# Substitutions in a minibinder against calmodulin

The target was calmodulin: MAEQLTEEQIAEFKEAFALFDKDGDGTITTKELGTVMRSLGQNPTEAELQDMINEVDADGNGTIDFPEFLSLMARKMKEQDSEEELIEAFKVFDRDGNGLISAAELRHVMTNLGEKLTDDEVDEMIREADIDGDGHINYEEFVRMMVSK

The starting minibinder was: GEEEIREKLKQLGIRYYERRYKEIMRKLKEYGISETLRSVYRRLFEKFKENAEGSKDEEFVEELFEFFEAVSYWFEYYVKRR

Co-folded model of the target and the binder:
């Protein structure tokens, strides 16, 4: 089930692909691949993008057709998020770069989204996430738990 | 033009995060995560969507997407820890 694309997902992929299909000829450029994938919620690294381009653009003509794009999306979505991808996402919280998330850092991110949390709400978010009970979140341990099966 | 394409891409991104939000919220409820935490996630999504839809500032919108992705992983952690 999670291994197959739904009809709704395919329709969204075609919609995003079509925005960059400049001549209506069924292709986009390899330079546009990352932008299209990110609009669909994927966050490939530069190394991943280069591997994808090398795989589908063997002739070096700089274009990708929709079947090729669909195949790349299907594979990327089947992959579990890597530890590196999750750590990068959680770094948004860690303003000091020390590997820990404090209540103040959590509150800062929420304020940037436009929401002010009460002290009780922040405390509950941390308490529910804090395995060791020390009031700080070590997100590398967070990430390790998320990537374990 | 380019502004129209940018707006369409933004709307596609918002739809992706809305779908992800709905799935995570369903699991939070299924696994008995508190109403307090579910209320926080709901309000964060509502603000994310409102602010993203209301802005033409490309950098600001990209920042909102980064922040909300991080928040979505945080709440997904509660689900996976179950």

All structures and effects described here are computed predictions, and none has been confirmed by experiment.

1. The starting design, as the first template, received W74F+Y78W in helix 3. W74 lay among target hydrophobic residues including F90, F93, I101, L106, M125 and F142, while Y78 hydrogen-bonded to the target's M125 backbone. The predicted effect was negative. F74 no longer reached F90, F93, I101 or F142, and W78 bonded to the target's E128 backbone instead. An underfilled pocket is a plausible cause, though either substitution could have contributed.

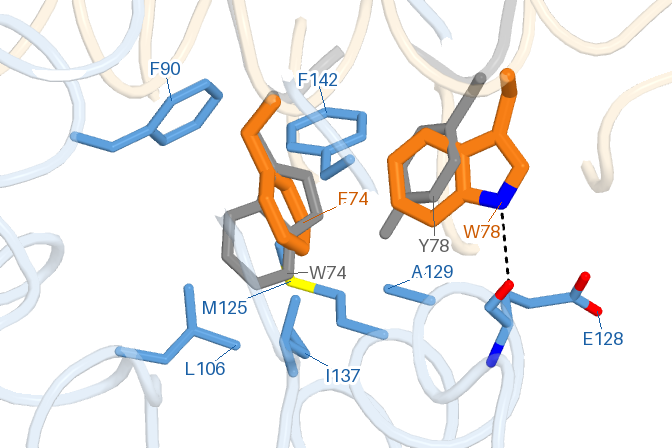
W74F+Y78W near target F90, M125 and E128, with old side chains gray, new ones orange and target residues blue. Dashes in these pictures mark polar contacts in a single prediction; the text counts only contacts that most of the models share.

2. Y73M replaced a helix 3 tyrosine that hydrogen-bonded to target D81 and rested against L86, A89, F90 and M146. This candidate had a negative predicted effect. Methionine retained only L86, suggesting that the site favors a broad ring with a polar tip.

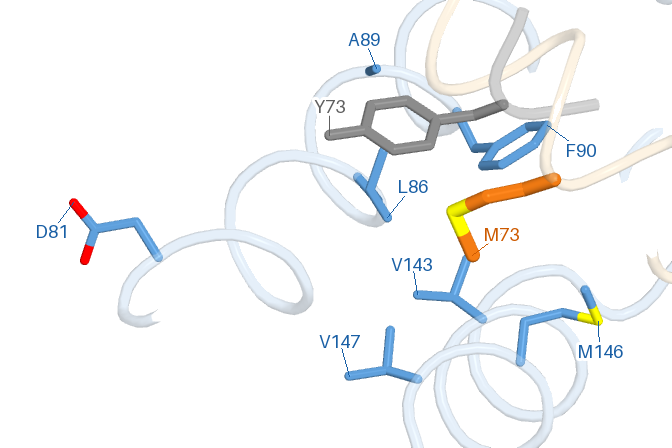
Y73M with target D81, L86, A89, F90 and M146.

3. T36R+W74F changed a helix 2 threonine lying against target E124, along with the pocket tryptophan. The pair was negative in the prediction. R36 formed a salt bridge to E124 but came close to the target's like-charged R127, and F74 lost target I101, A129 and F142. Both candidates carrying F74 had now fallen short, which pointed to a need for the larger ring without isolating it.

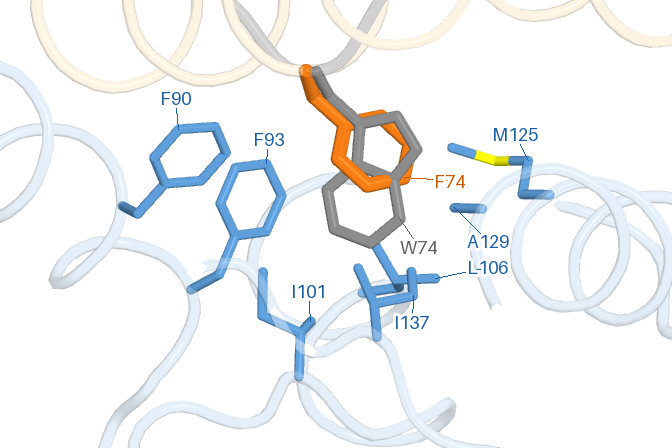
W74F among target F90, F93, I101, L106 and M125.

4. F68I altered a helix 3 residue whose only target partner was L113. The computed effect was negative. Isoleucine made no lasting contact, and binder L44 also lost L113. The phenylalanine may have supported the surrounding packing as well as touching the target itself.

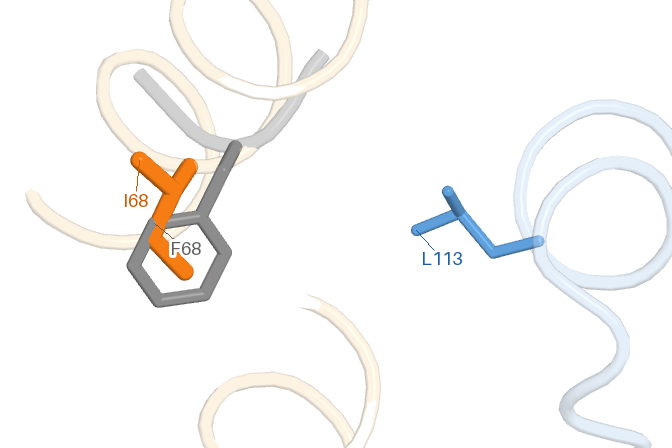
F68I beside target L113.

5. Y78S exchanged the tyrosine that bonded to the target's M125 backbone and covered E128 and A129. The prediction gave a negative effect. Serine only grazed E128, and binder F68 and V71 lost target L113. Serine keeps a hydroxyl, but presumably cannot reach the same backbone without the ring.

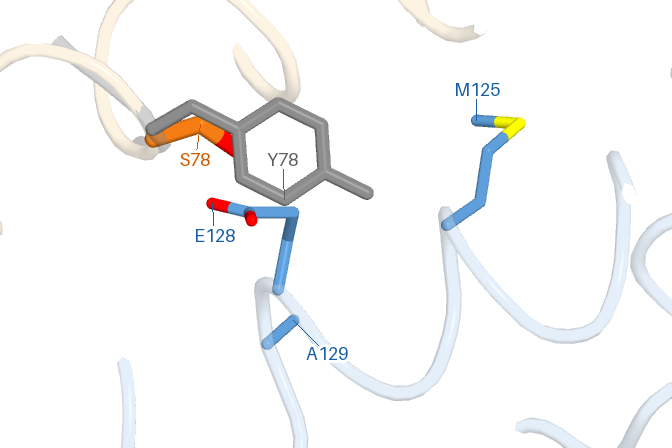
Y78S with target M125, E128 and A129.

6. In G13Q+Y77F, the helix 1 glycine had scarcely met target S39, while the helix 3 tyrosine lay against target A129, F142, M145 and M146. The predicted effect was positive, and this candidate became the template. Q13 packed against S39 and made a backbone-to-backbone hydrogen bond with it, while F77 kept the tyrosine's partners and added target I131. Better helix propensity at 13 and the removal of a hydroxyl from greasy surroundings could each have helped.

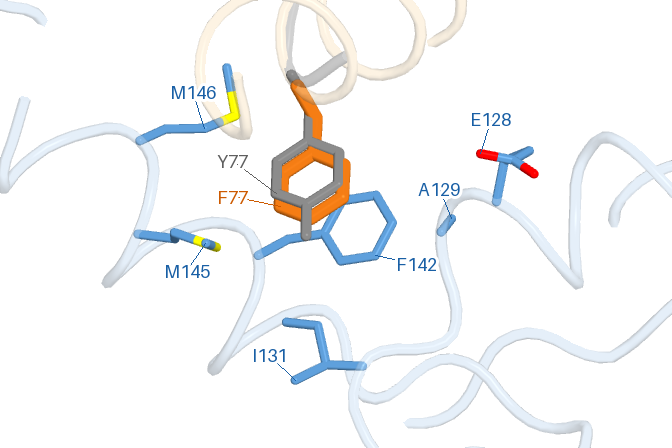
Y77F among target A129, I131, F142, M145 and M146.

7. F75T+Y78R changed two helix 3 aromatics, the first resting on target M125 and the second bonded to its backbone. The predicted effect was strongly negative. The binder could not be placed reliably, leaving no new contacts to interpret. Losing both rings probably stripped too much packing from around M125.

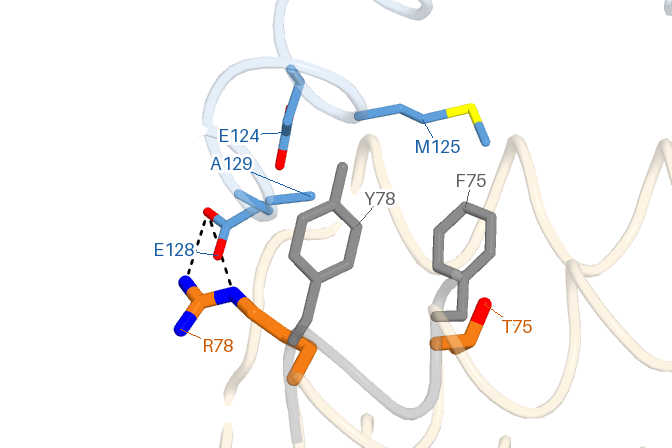
F75T+Y78R with target E124, M125, E128 and A129.

8. L37Y+R43K modified helix 2, where L37 touched target E124, M125 and E128, and R43 formed salt bridges to target E115 and E121. A large negative effect was predicted, with no dependable binding geometry. Lysine keeps the charge but may bridge two carboxylates less well than arginine, and the bulkier tyrosine could share the blame.

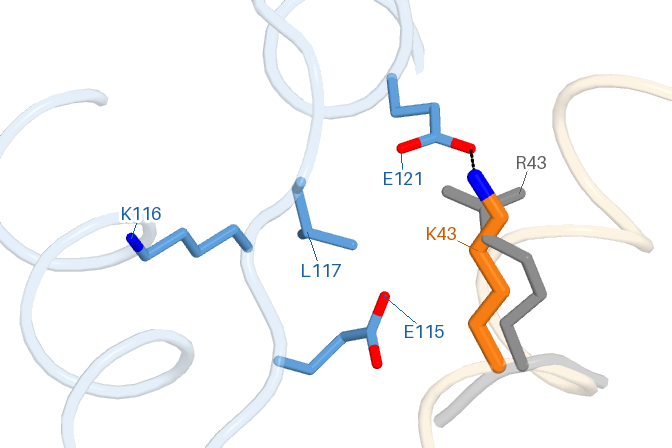
R43K with target E115, K116, L117 and E121.

9. L12K+A70M replaced a helix 1 leucine lying on target E12, E15 and A16, and a helix 3 alanine facing target V92 and F93. Together they had a strongly negative predicted effect. M70 reached target A89, F90 and F93, but the binder shifted, K12 found no stable partner, and binder L9 left target L19 and F20. The nearby glutamates apparently could not make lysine a substitute for leucine's packing, or methionine may have displaced the binder.

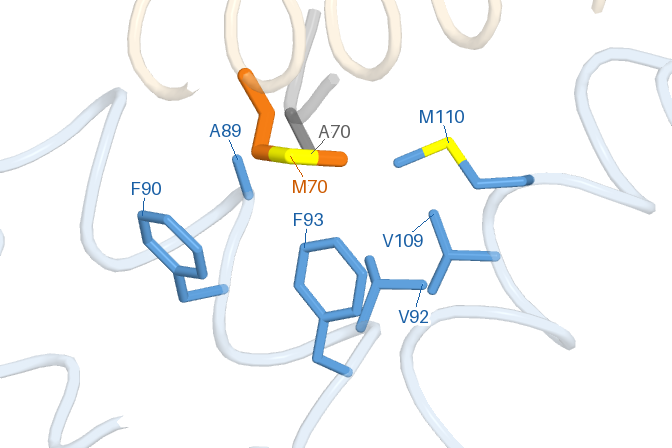
A70M with target A89, F90, V92 and F93.

10. F67V+F68D replaced adjacent helix 3 phenylalanines: F67 touched target V92, V109, N112 and L113, and F68 touched L113. The effect was predicted to be negative. V67 retained V109 and L113, while D68 had no persistent contact. Binder L44 again lost L113, as with F68I, so the change at 68 might account for the result.

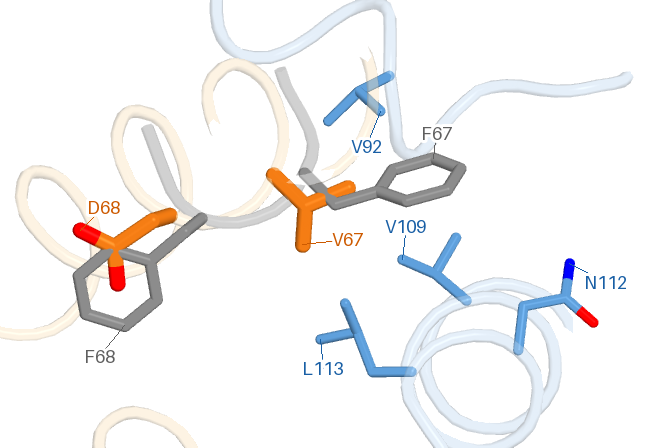
F67V+F68D near target V92, V109, N112 and L113.

11. R43Y+R81E changed the arginine paired with target E115 and E121, and a helix 3 arginine that bonded to the target's E128 backbone and lay against M145. The predicted effect was negative by a wide margin, and the binder's placement was uncertain. Removing two positive charges and adding a negative one probably suited this acidic surface poorly.

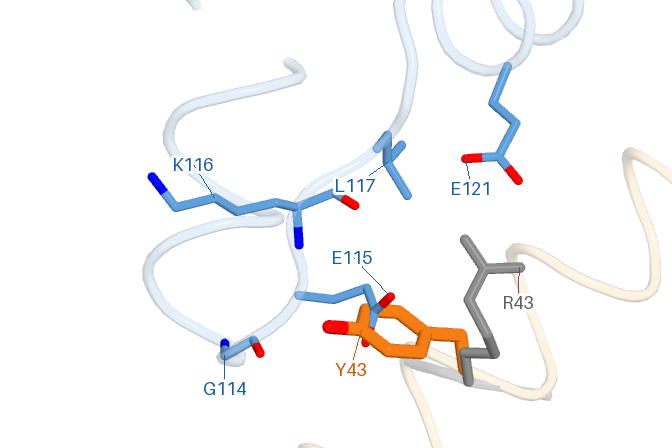
R43Y laid onto the template's pose, with target E115, L117 and E121.

12. L44I+F67D combined changes to a helix 2 leucine touching target M110, L113 and E115 and to the phenylalanine spanning target V92, V109, N112 and L113. Here the predicted effect was positive, making this the new template. I44 kept the leucine's partners, D67 held only V109 and L113, and binder W74 gained target I126, although binder F68 lost L113. These contacts do not readily explain the gain, and neither substitution was tested alone.

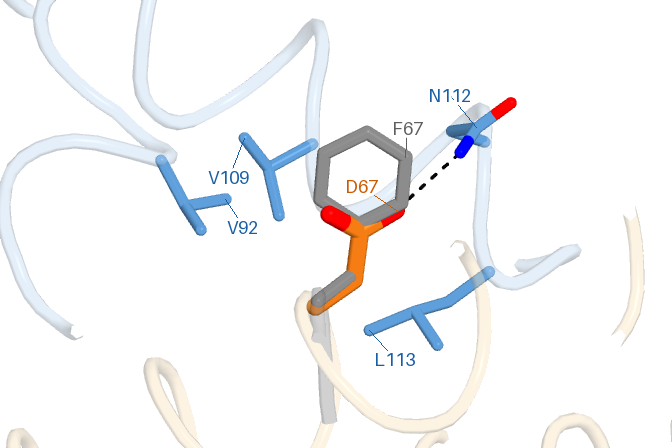
F67D with target V92, V109, N112 and L113.

13. L37Y+F77M changed the leucine against target E124, M125 and E128, and the ring among target A129, I131, F142, M145 and M146. The outcome was a negative predicted effect. Y37 kept its neighbors and added a hydrogen bond to the E124 backbone, whereas M77 lost I131 and M146. Thinner packing at 77 seems the likelier cause, although L37Y had also been present in an earlier unfavorable pair.

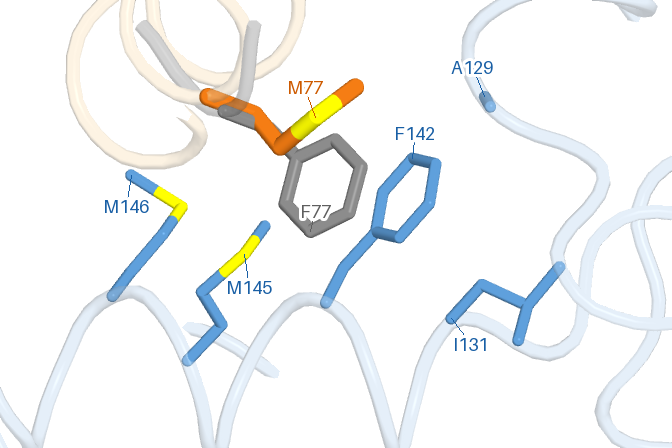
F77M among target A129, I131, F142, M145 and M146.

14. L64G+A70F altered helix 3 at a leucine touching target L113 and the alanine facing target V92 and F93. The prediction showed a large negative effect. G64 hardly reached L113, and F70 extended to target F90, F93, L106 and V109 while binder W74 lost F93. The new ring may have competed with the tryptophan for space, and glycine may also have weakened the helix.

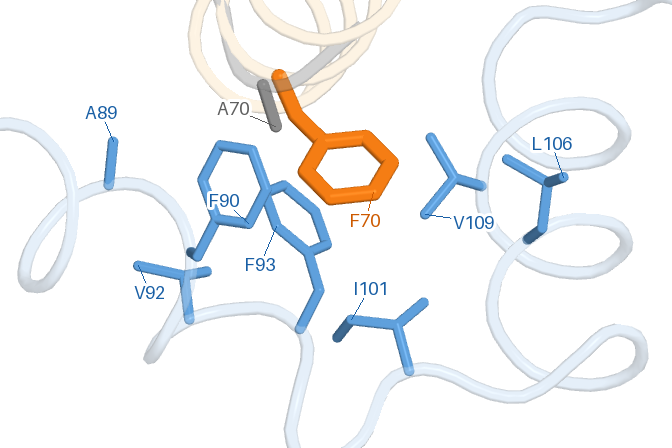
A70F among target F90, V92, F93, L106 and V109.

15. E66D shortened a helix 3 glutamate that only brushed target V92. The predicted effect was essentially neutral, and the template was retained. Aspartate was equally peripheral, so keeping the charge on a shorter side chain probably changed little.

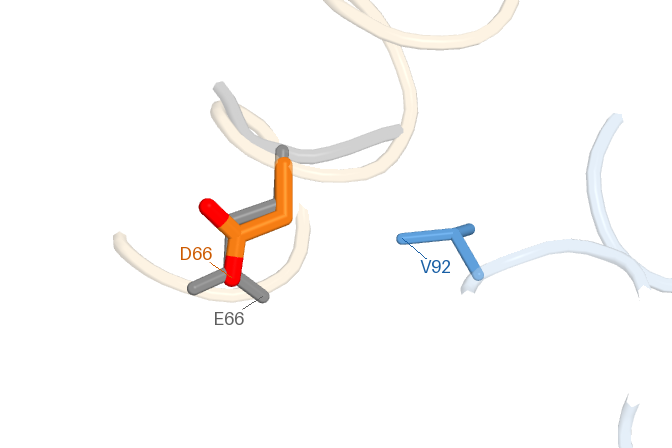
E66D beside target V92.

16. E69R reversed the charge of a helix 3 residue that hydrogen-bonded to target N43. Its predicted effect was positive, and the candidate took over as template. R69 gave up that bond but packed against N43 and target A89, while binder Q13 gained a hydrogen bond to the target's R38 backbone. The longer side chain and better charge complementarity with acidic calmodulin may both have helped, although R69 showed no salt bridge.

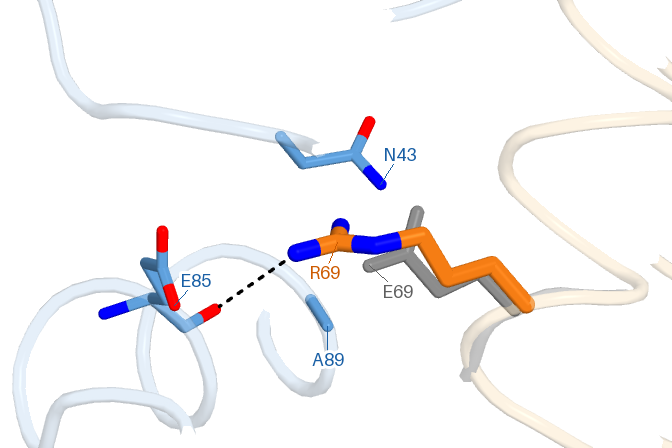
E69R with target N43, E85 and A89.

17. V40H+I44N changed helix 2 where V40 met target L117 and E121, and I44 met target M110, L113 and E115. This pair was strongly negative in the prediction. H40 added target M125, but N44 lost E115, and binder S34 and T36 both lost target E124. Polar groups were probably costly to bury against this largely hydrophobic patch.

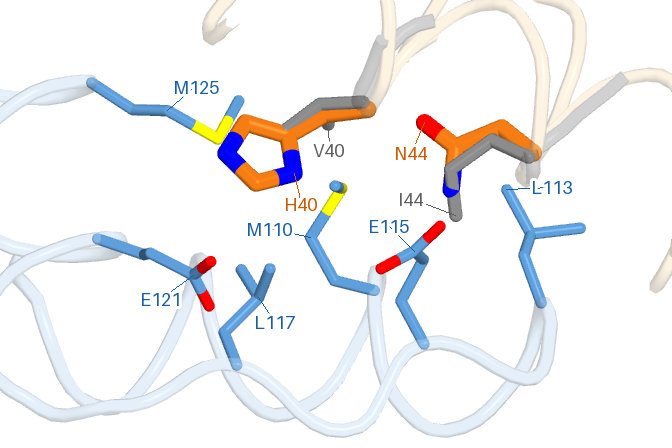
V40H+I44N with target M110, L113, E115, L117, E121 and M125.

The best design was candidate 16, which carried G13Q+L44I+F67D+E69R+Y77F. Its interface was modelled with confidence, and the predicted effect relative to the start was strongly positive.

Its sequence was: GEEEIREKLKQLQIRYYERRYKEIMRKLKEYGISETLRSVYRRIFEKFKENAEGSKDEEFVEELFEDFRAVSYWFEFYVKRR

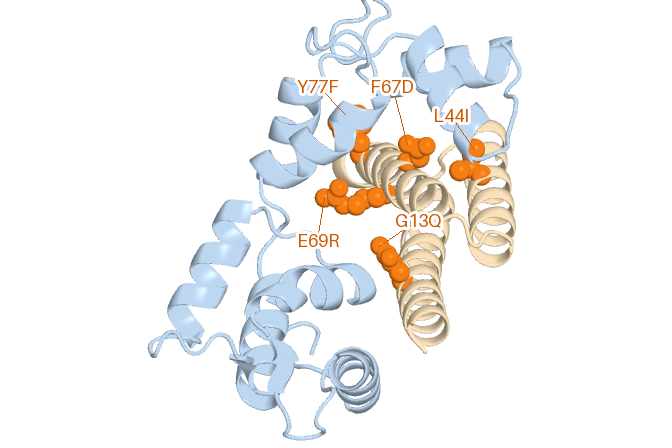
The final complex, with calmodulin pale blue, the binder pale orange and side chains that differ from the start as orange spheres.

The predictions favored an aromatic face on binder helix 3 against calmodulin's C-terminal hydrophobic pocket, with W74 filling it, F77 beside it and F75 on target M125. Binder Y73 and Y78 combined rings with hydrogen bonds to target D81 and the M125 backbone, and each fared worse when replaced alone, as did F68. On helix 2, the favored pattern was aliphatic residues at 37, 40 and 44, with R43 between target E115 and E121. On helix 1, L9, L12 and Q13 held the target's N-terminal lobe. Arginine was preferred to glutamate at binder 69, while 66 accepted either acid and 67 tolerated aspartate alongside I44.

The changes to avoid, on these predictions, were shrinking the pocket-facing aromatics, enlarging binder A70, putting polar residues at 12, 40 or 44, and removing R43 or R81. Much of that evidence came from paired substitutions, so it is firmer for the combinations than for individual positions.